Mutations in a minibinder against Acropora G-protein-signaling modulator 2-like

The target was G-protein-signaling modulator 2-like from Acropora, possibly a single domain of it: MDDKAGKEKASNNRVTDFHSRGELGQAIERHEKDLEIAIEIADQAREGNAYGNLGNAYRLLGNLRRAIEYHEKNLRVAIEIGDRSGEGEAYGNLGCAYDSMGNFLKAIKCHEKYLKIAIEIDDLDGKGRASGGLGNAYDSLGDFRKAIEYHEDALKIAKYKDTPMSPTDKFEGAKPEYSSCVSEDDGVFCREYSKAFSYPETCERGITLKSTTY

The starting binder was: SEKEHDQIILLKALFKSDREVLDQVLGFSKEEQAEILDEVAEDEDLLSAEEVVAKVKELIAEARAKQ

Here is the predicted structure of the unmutated complex.
Amino acid sequence: MDDKAGKEKASNNRVTDFHSRGELGQAIERHEKDLEIAIEIADQAREGNAYGNLGNAYRLLGNLRRAIEYHEKNLRVAIEIGDRSGEGEAYGNLGCAYDSMGNFLKAIKCHEKYLKIAIEIDDLDGKGRASGGLGNAYDSLGDFRKAIEYHEDALKIAKYKDTPMSPTDKFEGAKPEYSSCVSEDDGVFCREYSKAFSYPETCERGITLKSTTY
Amino acid sequence: SEKEHDQIILLKALFKSDREVLDQVLGFSKEEQAEILDEVAEDEDLLSAEEVVAKVKELIAEARAKQ
């Protein structure tokens, strides 16, 4: 029972996905069919999307090696067809898979490549996802200072996207309240960060972040 | 440098995954530490934390054999 409860606790981020495990198997079958069609008709964009969907499904099932294999195939296709946005997304998905495998160096390197591409193509959603991925990877690594910095970056981007403004000022002159929170420490999350600095580079454990409940 | 950044990440990752292996790496000179960590960072076949630790153990054994 404890082992089962521990597995369900560890799978509770995927407990809403436990019901989805049967759905994940069905989704894999659909994506394999879609992949077969995309290859048959030589639709490389569709082929890449099918690889990405298969990679995500296998990651959610816990088959991280298959997930990486499919996301690498997606990356190769995105590069071949010049899909810079798709290339960034493939790196982001690889980063998530490596984070789940515990290879934090590769996770960070992948998310950094995603962030670089998102900046290059001015992909605001990609910047947010890459920053969130870096935050997650540094949190997994135990580098809570860097985790906080990247999560704050992701939150700033999320606030920009949600600001209810006139039609002409979405992301132009709008200042999201998260921006004030980050700079003014006006949230519990922001105040906890200001207390968390001053760690030796090789010893970054023991920080408790209110936003991190692992 | 980028290599030093990667080395620090690997040291932190070892701290989380296998503290004894980390202590063994830190027992070498900084030049030897860098050689071990750079080889791990450049090994594209290492996917999981367990494989990274196993590779580090292998390189530790190789470095000790050269002494």
């Amino acid at each position: 029972m404890d082992d089962k409860a521990g597995k369900e606790k560890a799978s509770n981020n995927r407990v809403t996905d436990f019901h989805s495990r049967g759905e994940l198997g069905q989704a894999i079958e659909r994506h394999e069919k879609d992949l077969e069609i995309a290859i048959e008709i030589a639709d490389q964009a569709r082929e890449g999307n099918a690889y990405g969907n298969l990679g995500n499904a296998y990651r959610l099932l816990g088959n991280l090696r298959r997930a990486i294999e499919y996301h690498e195939k997606n990356l190769r296709v995105a590069i071949e067809i010049g899909d810079r946005s798709g290339e960034g997304e493939a790196y982001g998905n690889l980063g998530c898979a490596y984070d789940s495998m515990g290879n934090f160096l590769k996770a960070i390197k992948c998310h950094e490549k995603y962030l670089k591409i998102a900046i290059e193509i001015d992909d605001l959603d990609g910047k947010g996802r890459a920053s969130g991925g870096l935050g997650n990877a540094y949190d997994s690594l135990g580098d809570f200072r860097k985790a906080i910095e990247y999560h704050e970056d992701a939150l700033k981007i999320a606030k920009y996207k949600d600001t209810p403004m006139s039609p002409t000022d979405k992301f132009e002159g709008a200042k999201p309240e998260y921006s004030s929170c980050v700079s003014e420490d006006d949230g519990v999350f922001c105040r906890e960060y200001s207390k968390a600095f001053s760690y030796p580079e090789t010893c970054e454990r023991g920080i408790t972040l209110k936003s991190t409940t692992y | 440098s980028e290599k030093e950044h990667d080395q620090i990440i690997l040291l932190k990752a070892l701290f989380k995954s296998d503290r004894e292996v980390l202590d063994q790496v830190l027992g070498f000179s900084k030049e030897e530490q860098a050689e071990i960590l750079d080889e791990v960072a450049e090994d594209e076949d290492l996917l999981s934390a367990e494989e990274v630790v196993a590779k580090v153990k292998e390189l530790i054994a190789e470095a000790r054999a050269k002494q």

All structures and binding effects described here were predicted by computation, and none was measured.

1. The first mutation, A13S, replaced an alanine in binder helix 1 that only grazed target F104 and L141. The predicted effect was strongly negative, so the starting design remained the parent sequence, the best design so far. No reliable binding mode emerged. A hydroxyl may have been unwelcome beside those hydrophobic residues, at least in this background.

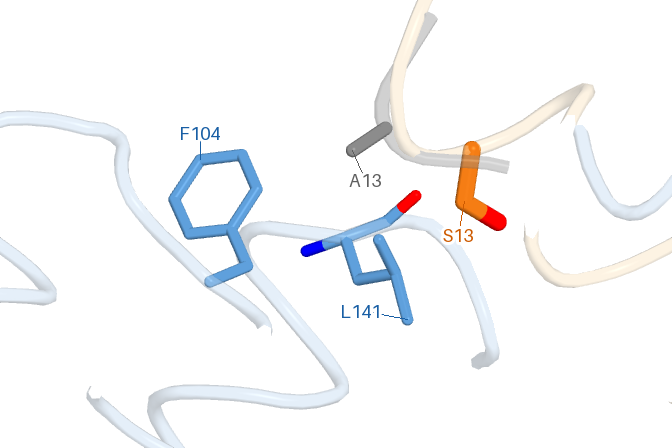
A13S near target F104 and L141, with the old side chain gray, the new one orange and target residues blue. These views use one predicted model apiece and draw its polar contacts as dashes; only those that persist from model to model count as bonds in the text.

2. D6W removed an aspartate that lay against target L105 and K109 and formed a salt bridge with the lysine. This had a strongly negative predicted effect. The binder could not be placed confidently, plausibly because a bulky, neutral ring cannot replace a short carboxylate.

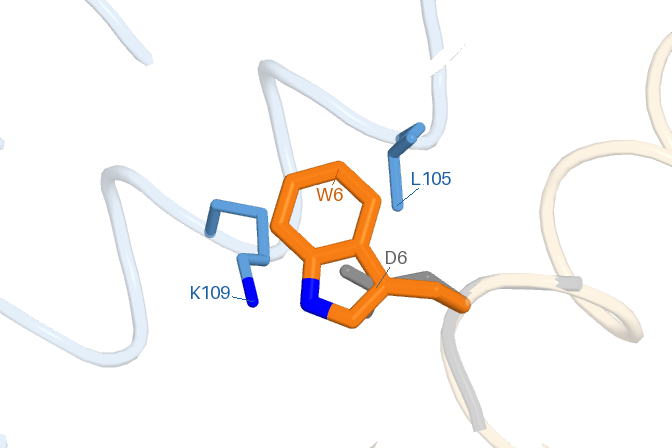
D6W beside target L105 and K109.

3. Binder K16, which touched target S140 and L141 and hydrogen-bonded to the S140 backbone, became arginine in K16R. The predicted effect was neutral, and the lysine stayed. Arginine preserved the hydrogen bond and the L141 contact, apparently doing much the same job.

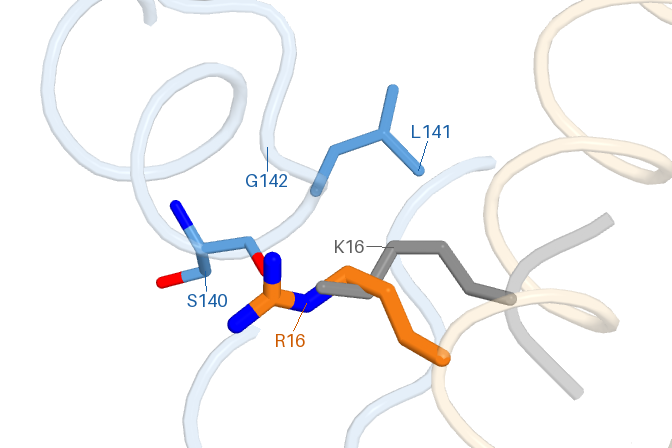
K16R beside target S140, L141 and G142.

4. F15Y added a hydroxyl to a helix 1 ring that had no consistent target contact. The predicted effect was negative, and the mutation was dropped. Tyrosine found no consistent partner either, so the contacts did not explain the loss.

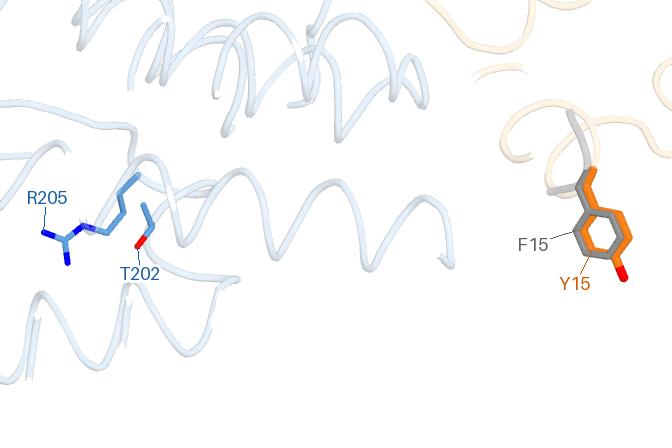
F15Y with target T202 and R205.

5. This trial combined E2H, F15E and K16H. Binder E2 had paired with target K109, F15 had no regular partner, and K16 had engaged target S140 and L141. Together their predicted effect was neutral, and none was kept. H2 and E15 made no lasting contacts, while H16 rested on target F104. The lost interactions may have been dispensable or offset by that packing.

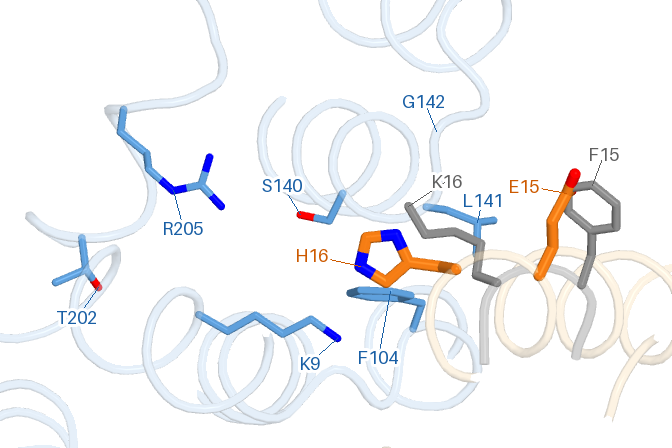
K16H and F15E with target residues including F104, S140 and L141.

6. K16R returned alongside A41G and L47H. Binder K16 had contacted target S140 and L141, and A41 in helix 3 had brushed target L105. The binder's loop residue L47 had nestled against target R65, Y98 and M101, its backbone hydrogen-bonded to N103. The predicted effect was strongly negative, and no dependable complex emerged. Since K16R alone was neutral, a helix loosened by glycine or disturbed loop packing seemed likelier causes.

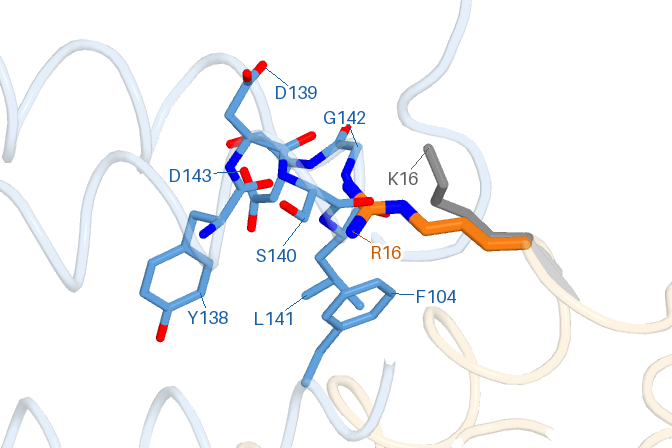
K16R with target residues including F104, S140, L141 and D143.

7. A13F put an aromatic ring where alanine had scarcely reached target F104 and L141. The predicted effect was positive, and this variant became the parent sequence. F13 packed against target F104, probably burying hydrophobic surface that the methyl group had left exposed.

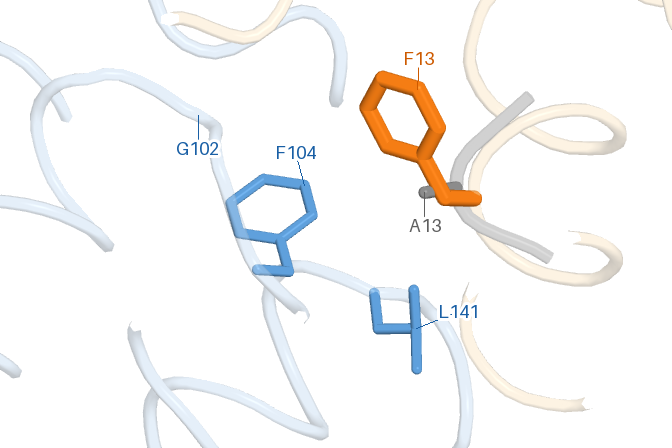
A13F beside target G102, F104 and L141.

8. L47E introduced a charge where leucine had leaned on target R65 and Y98, with a backbone hydrogen bond to N103. Its predicted effect was strongly negative, and it was not retained. Yet E47 kept the hydrogen bond, touched target Y98 and M101, and formed a salt bridge with R65. These contacts offered no clear explanation for the decline.

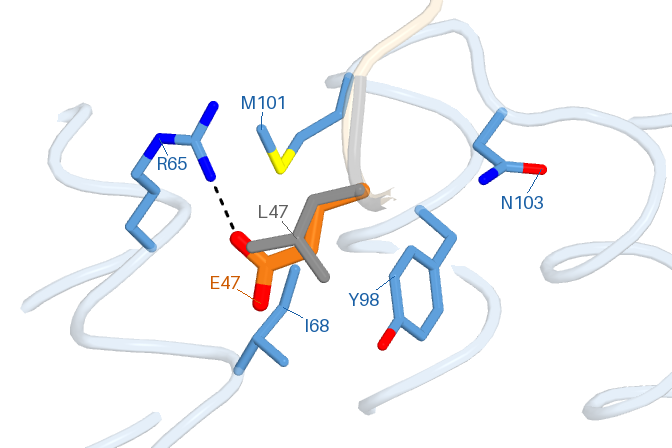
L47E with target R65, Y98, M101 and N103.

9. D6N neutralized the aspartate that sat against target L105 and paired with K109. The predicted effect was strongly negative, with no convincing binding mode. Because asparagine is nearly the same size, the result suggested that the charge itself mattered.

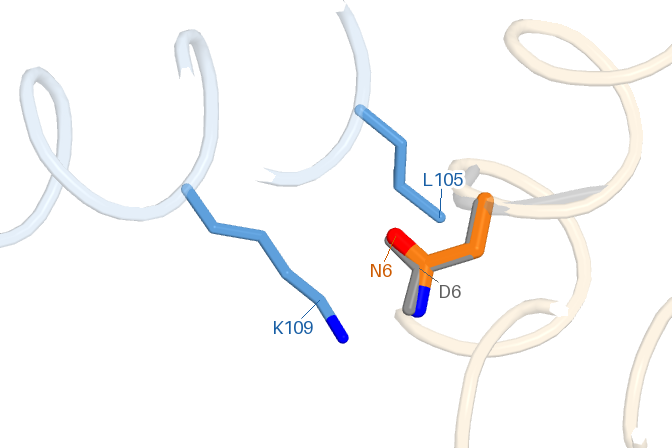
D6N beside target L105 and K109.

10. H5E replaced a helix 1 histidine that hydrogen-bonded to target E112. With a neutral predicted effect, the parent sequence stood. E5 had no regular partner, and binder D6 lost its packing against target K109. Apparently neither that packing nor the histidine's hydrogen bond was essential.

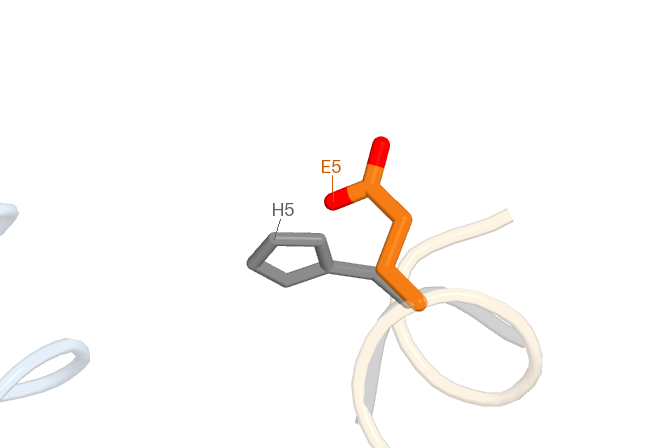
H5E, with no target residue close enough to be drawn.

11. D6E, A41V and V53Y enlarged three side chains. Binder D6 had engaged target L105 and K109, A41 had skimmed L105, and V53 in helix 4 had no stable target contact. The combined predicted effect was strongly negative, leaving the binder's placement uncertain. The longer acid may have misaligned the salt bridge, but crowding at either other site was also possible.

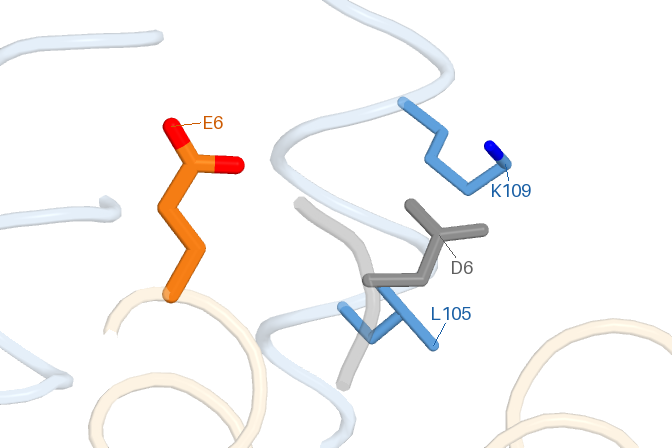
D6E beside target L105 and K109.

12. H5E and L47E were tried again, now with I8E. Binder H5 had hydrogen-bonded to target E112, I8 had no consistent partner, and L47 had contacted target R65, Y98 and N103. The predicted effect was positive, and all three entered the parent sequence. E5 and E8 made no lasting contacts. E47 kept the Y98 and N103 contacts and paired with R65, although it lay near the like-charged target E72. Binder D6 and K16 lost their packing against target K109 and L141, respectively. The contacts did not explain the gain. The contrast with L47E alone suggested a dependence on the added helix 1 glutamates, but I8E was never isolated.

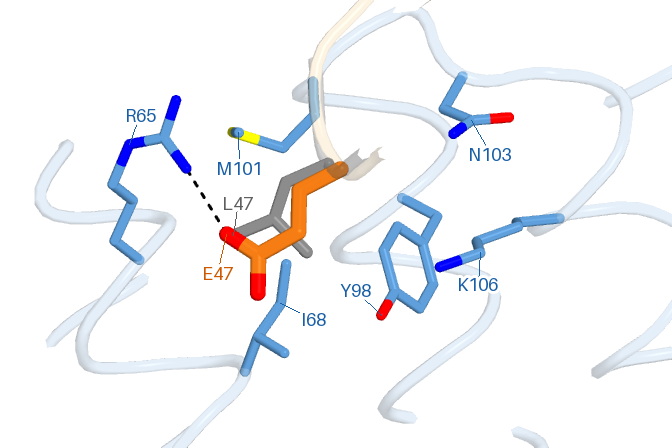
L47E with target R65, Y98, N103 and K106.

13. Next came D6N, F13S and V52I. Binder D6 had touched target L105 and paired with K109, F13 had rested on target F104, and V52 in helix 4 had just reached target N103. The predicted effect was strongly negative, and the complex could not be modelled reliably. Losing the D6 charge could have sufficed, given trial 9, though the other mutations may have contributed.

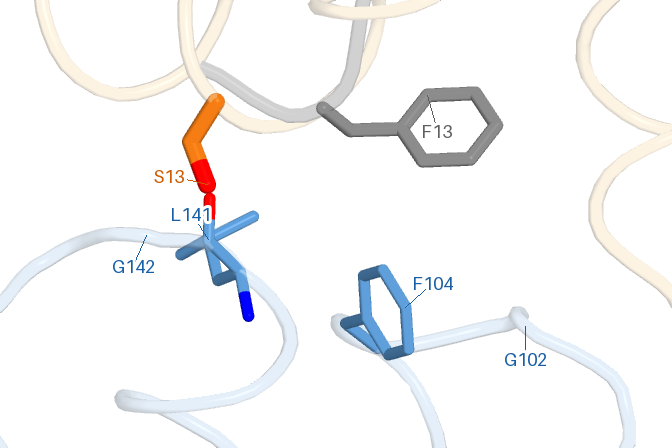
F13S with target G102, F104, L141 and G142.

14. E51D shortened the helix 4 acid that formed a salt bridge with target R65. The predicted effect was neutral, so E51 stayed. D51 had no steady partner, the binder shifted, and its K16 regained contact with target L141. That salt bridge seemed expendable, perhaps because binder E47 also paired with R65.

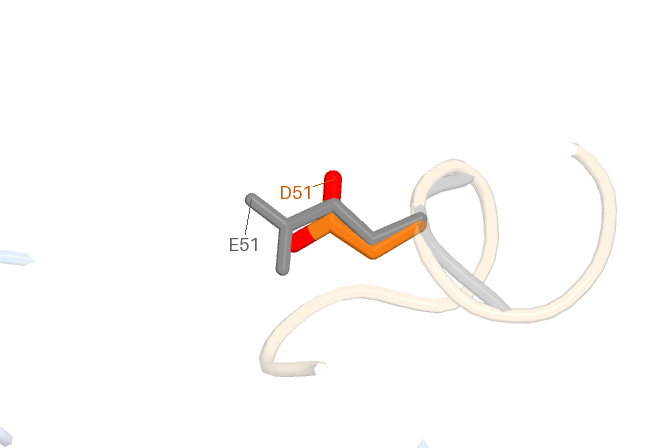
E51D, with no target residue near enough to be shown.

15. D6N was then combined with F13A and E47I. Binder D6 had contacted target L105 and K109, F13 had met target F104, and E47 had engaged target R65, Y98 and N103. A strongly negative predicted effect followed, with no trustworthy placement. D6N was again a plausible cause, which left the other two mutations hard to judge.

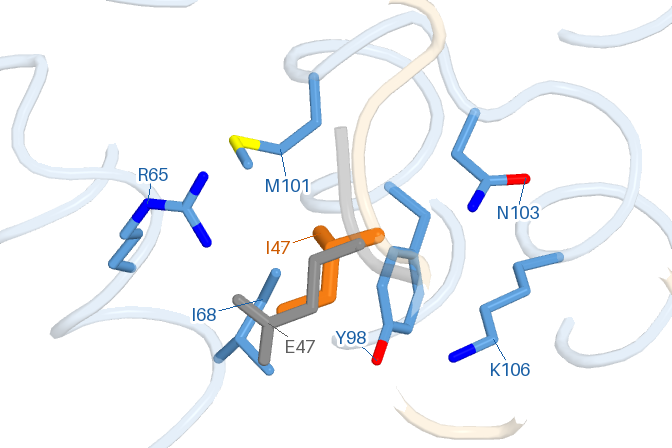
E47I with target R65, Y98, M101 and N103.

16. F13S and V52I were joined by F15Y. Binder F13 had lain against target F104, V52 had grazed target N103, and F15 had no regular contact. The predicted effect was positive, making this the parent sequence. S13 lightly touched target F104 and L141, Y15 brushed target D185, and I52 packed against target N103. Binder K16 also recovered its L141 contact. The added packing may have outweighed the lost ring, but no single mutation could be credited. S13 and Y15 had each been unfavorable in the starting design, so their effects appeared to depend on context.

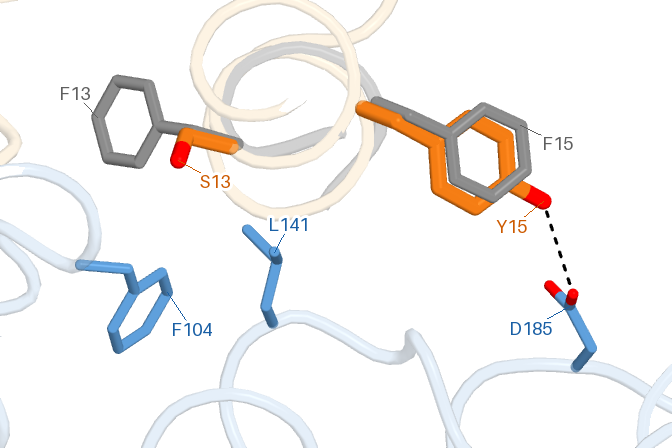
F13S and F15Y with target F104, L141 and D185.

17. E2D, Y15F and E47W altered, respectively, the salt bridge to target K109, the glancing contact with target D185, and the loop residue engaging target R65, Y98, M101 and N103. Their predicted effect was strongly negative, and no reliable binding mode remained. Tryptophan could not preserve the R65 salt bridge and may have been too bulky, though its share of the loss was unresolved.

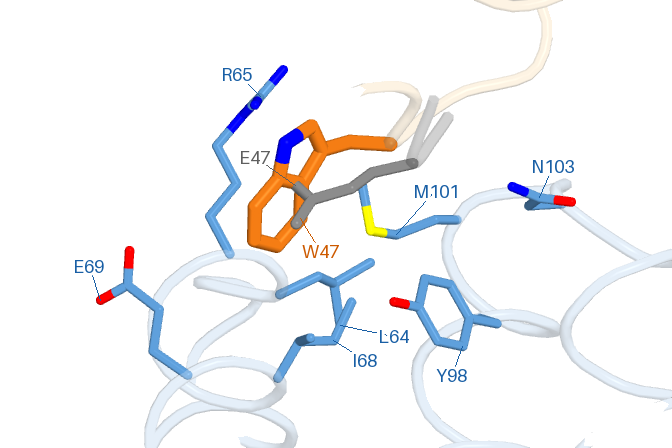
E47W with target residues including R65, I68, Y98 and M101.

18. K12V, L46W and E47Y were made together. Binder K12 had touched target L141 and paired with D143, the L46 backbone had hydrogen-bonded to target N103 and K106, and E47 had engaged target R65, Y98, M101 and N103. The predicted effect was strongly negative, and the parent sequence was kept. The binder shifted, although V12 still touched L141 and both loop residues kept their backbone hydrogen bonds. Y47 lay against target I68, Y98 and M101. Losing the salt bridges to both D143 and R65 was a likely cost.

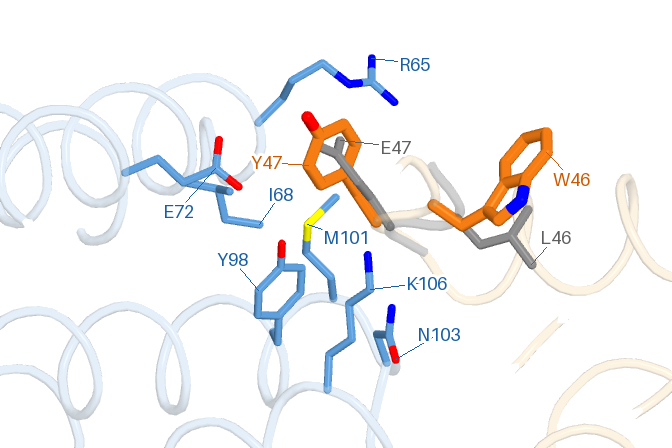
E47Y and L46W with target residues including R65, I68, Y98, N103 and K106.

The best design came from trial 16 and carried H5E, I8E, A13S, F15Y, L47E and V52I. Relative to the start, their predicted effect was strongly positive, and the interface was modelled with confidence. Its sequence was: SEKEEDQEILLKSLYKSDREVLDQVLGFSKEEQAEILDEVAEDEDLESAEEIVAKVKELIAEARAKQ

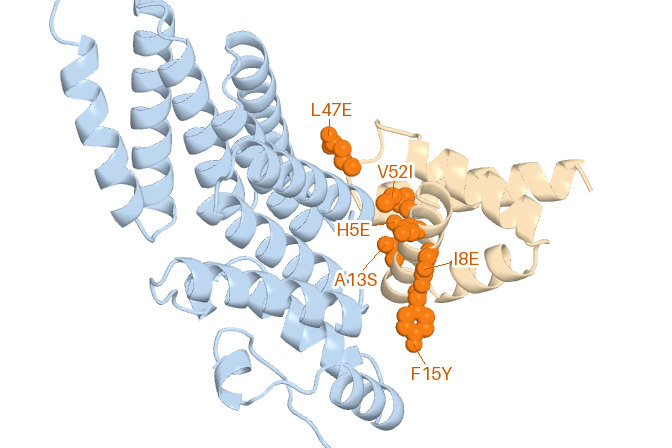
The final complex, with the target pale blue, the binder pale orange and side chains that differ from the start as orange spheres.

The predictions favored a binder helix 1 with aliphatic I9 and L10 against the target's hydrophobic L105, I108 and L141, flanked by complementary charges. Binder E2 and D6 paired with target K109, and K12 with target D143. Aspartate at position 6 was the clearest preference, since every variant replacing it fared far worse. Position 16 tolerated either lysine or arginine beside target L141.

In the favored model, binder positions 44, 46, 47 and 49 made backbone hydrogen bonds to a target stretch containing M101, N103 and K106. Acids at binder positions 47 and 51 faced target R65, and isoleucine at 52 packed against N103. The choices at positions 13, 15 and 47 depended on the surrounding sequence and were best kept as a combination with the other retained mutations. The predictions argued against replacing D6, against removing the salt bridges of K12 and E47 together, and more tentatively against rings at position 47, which were tried only alongside other mutations.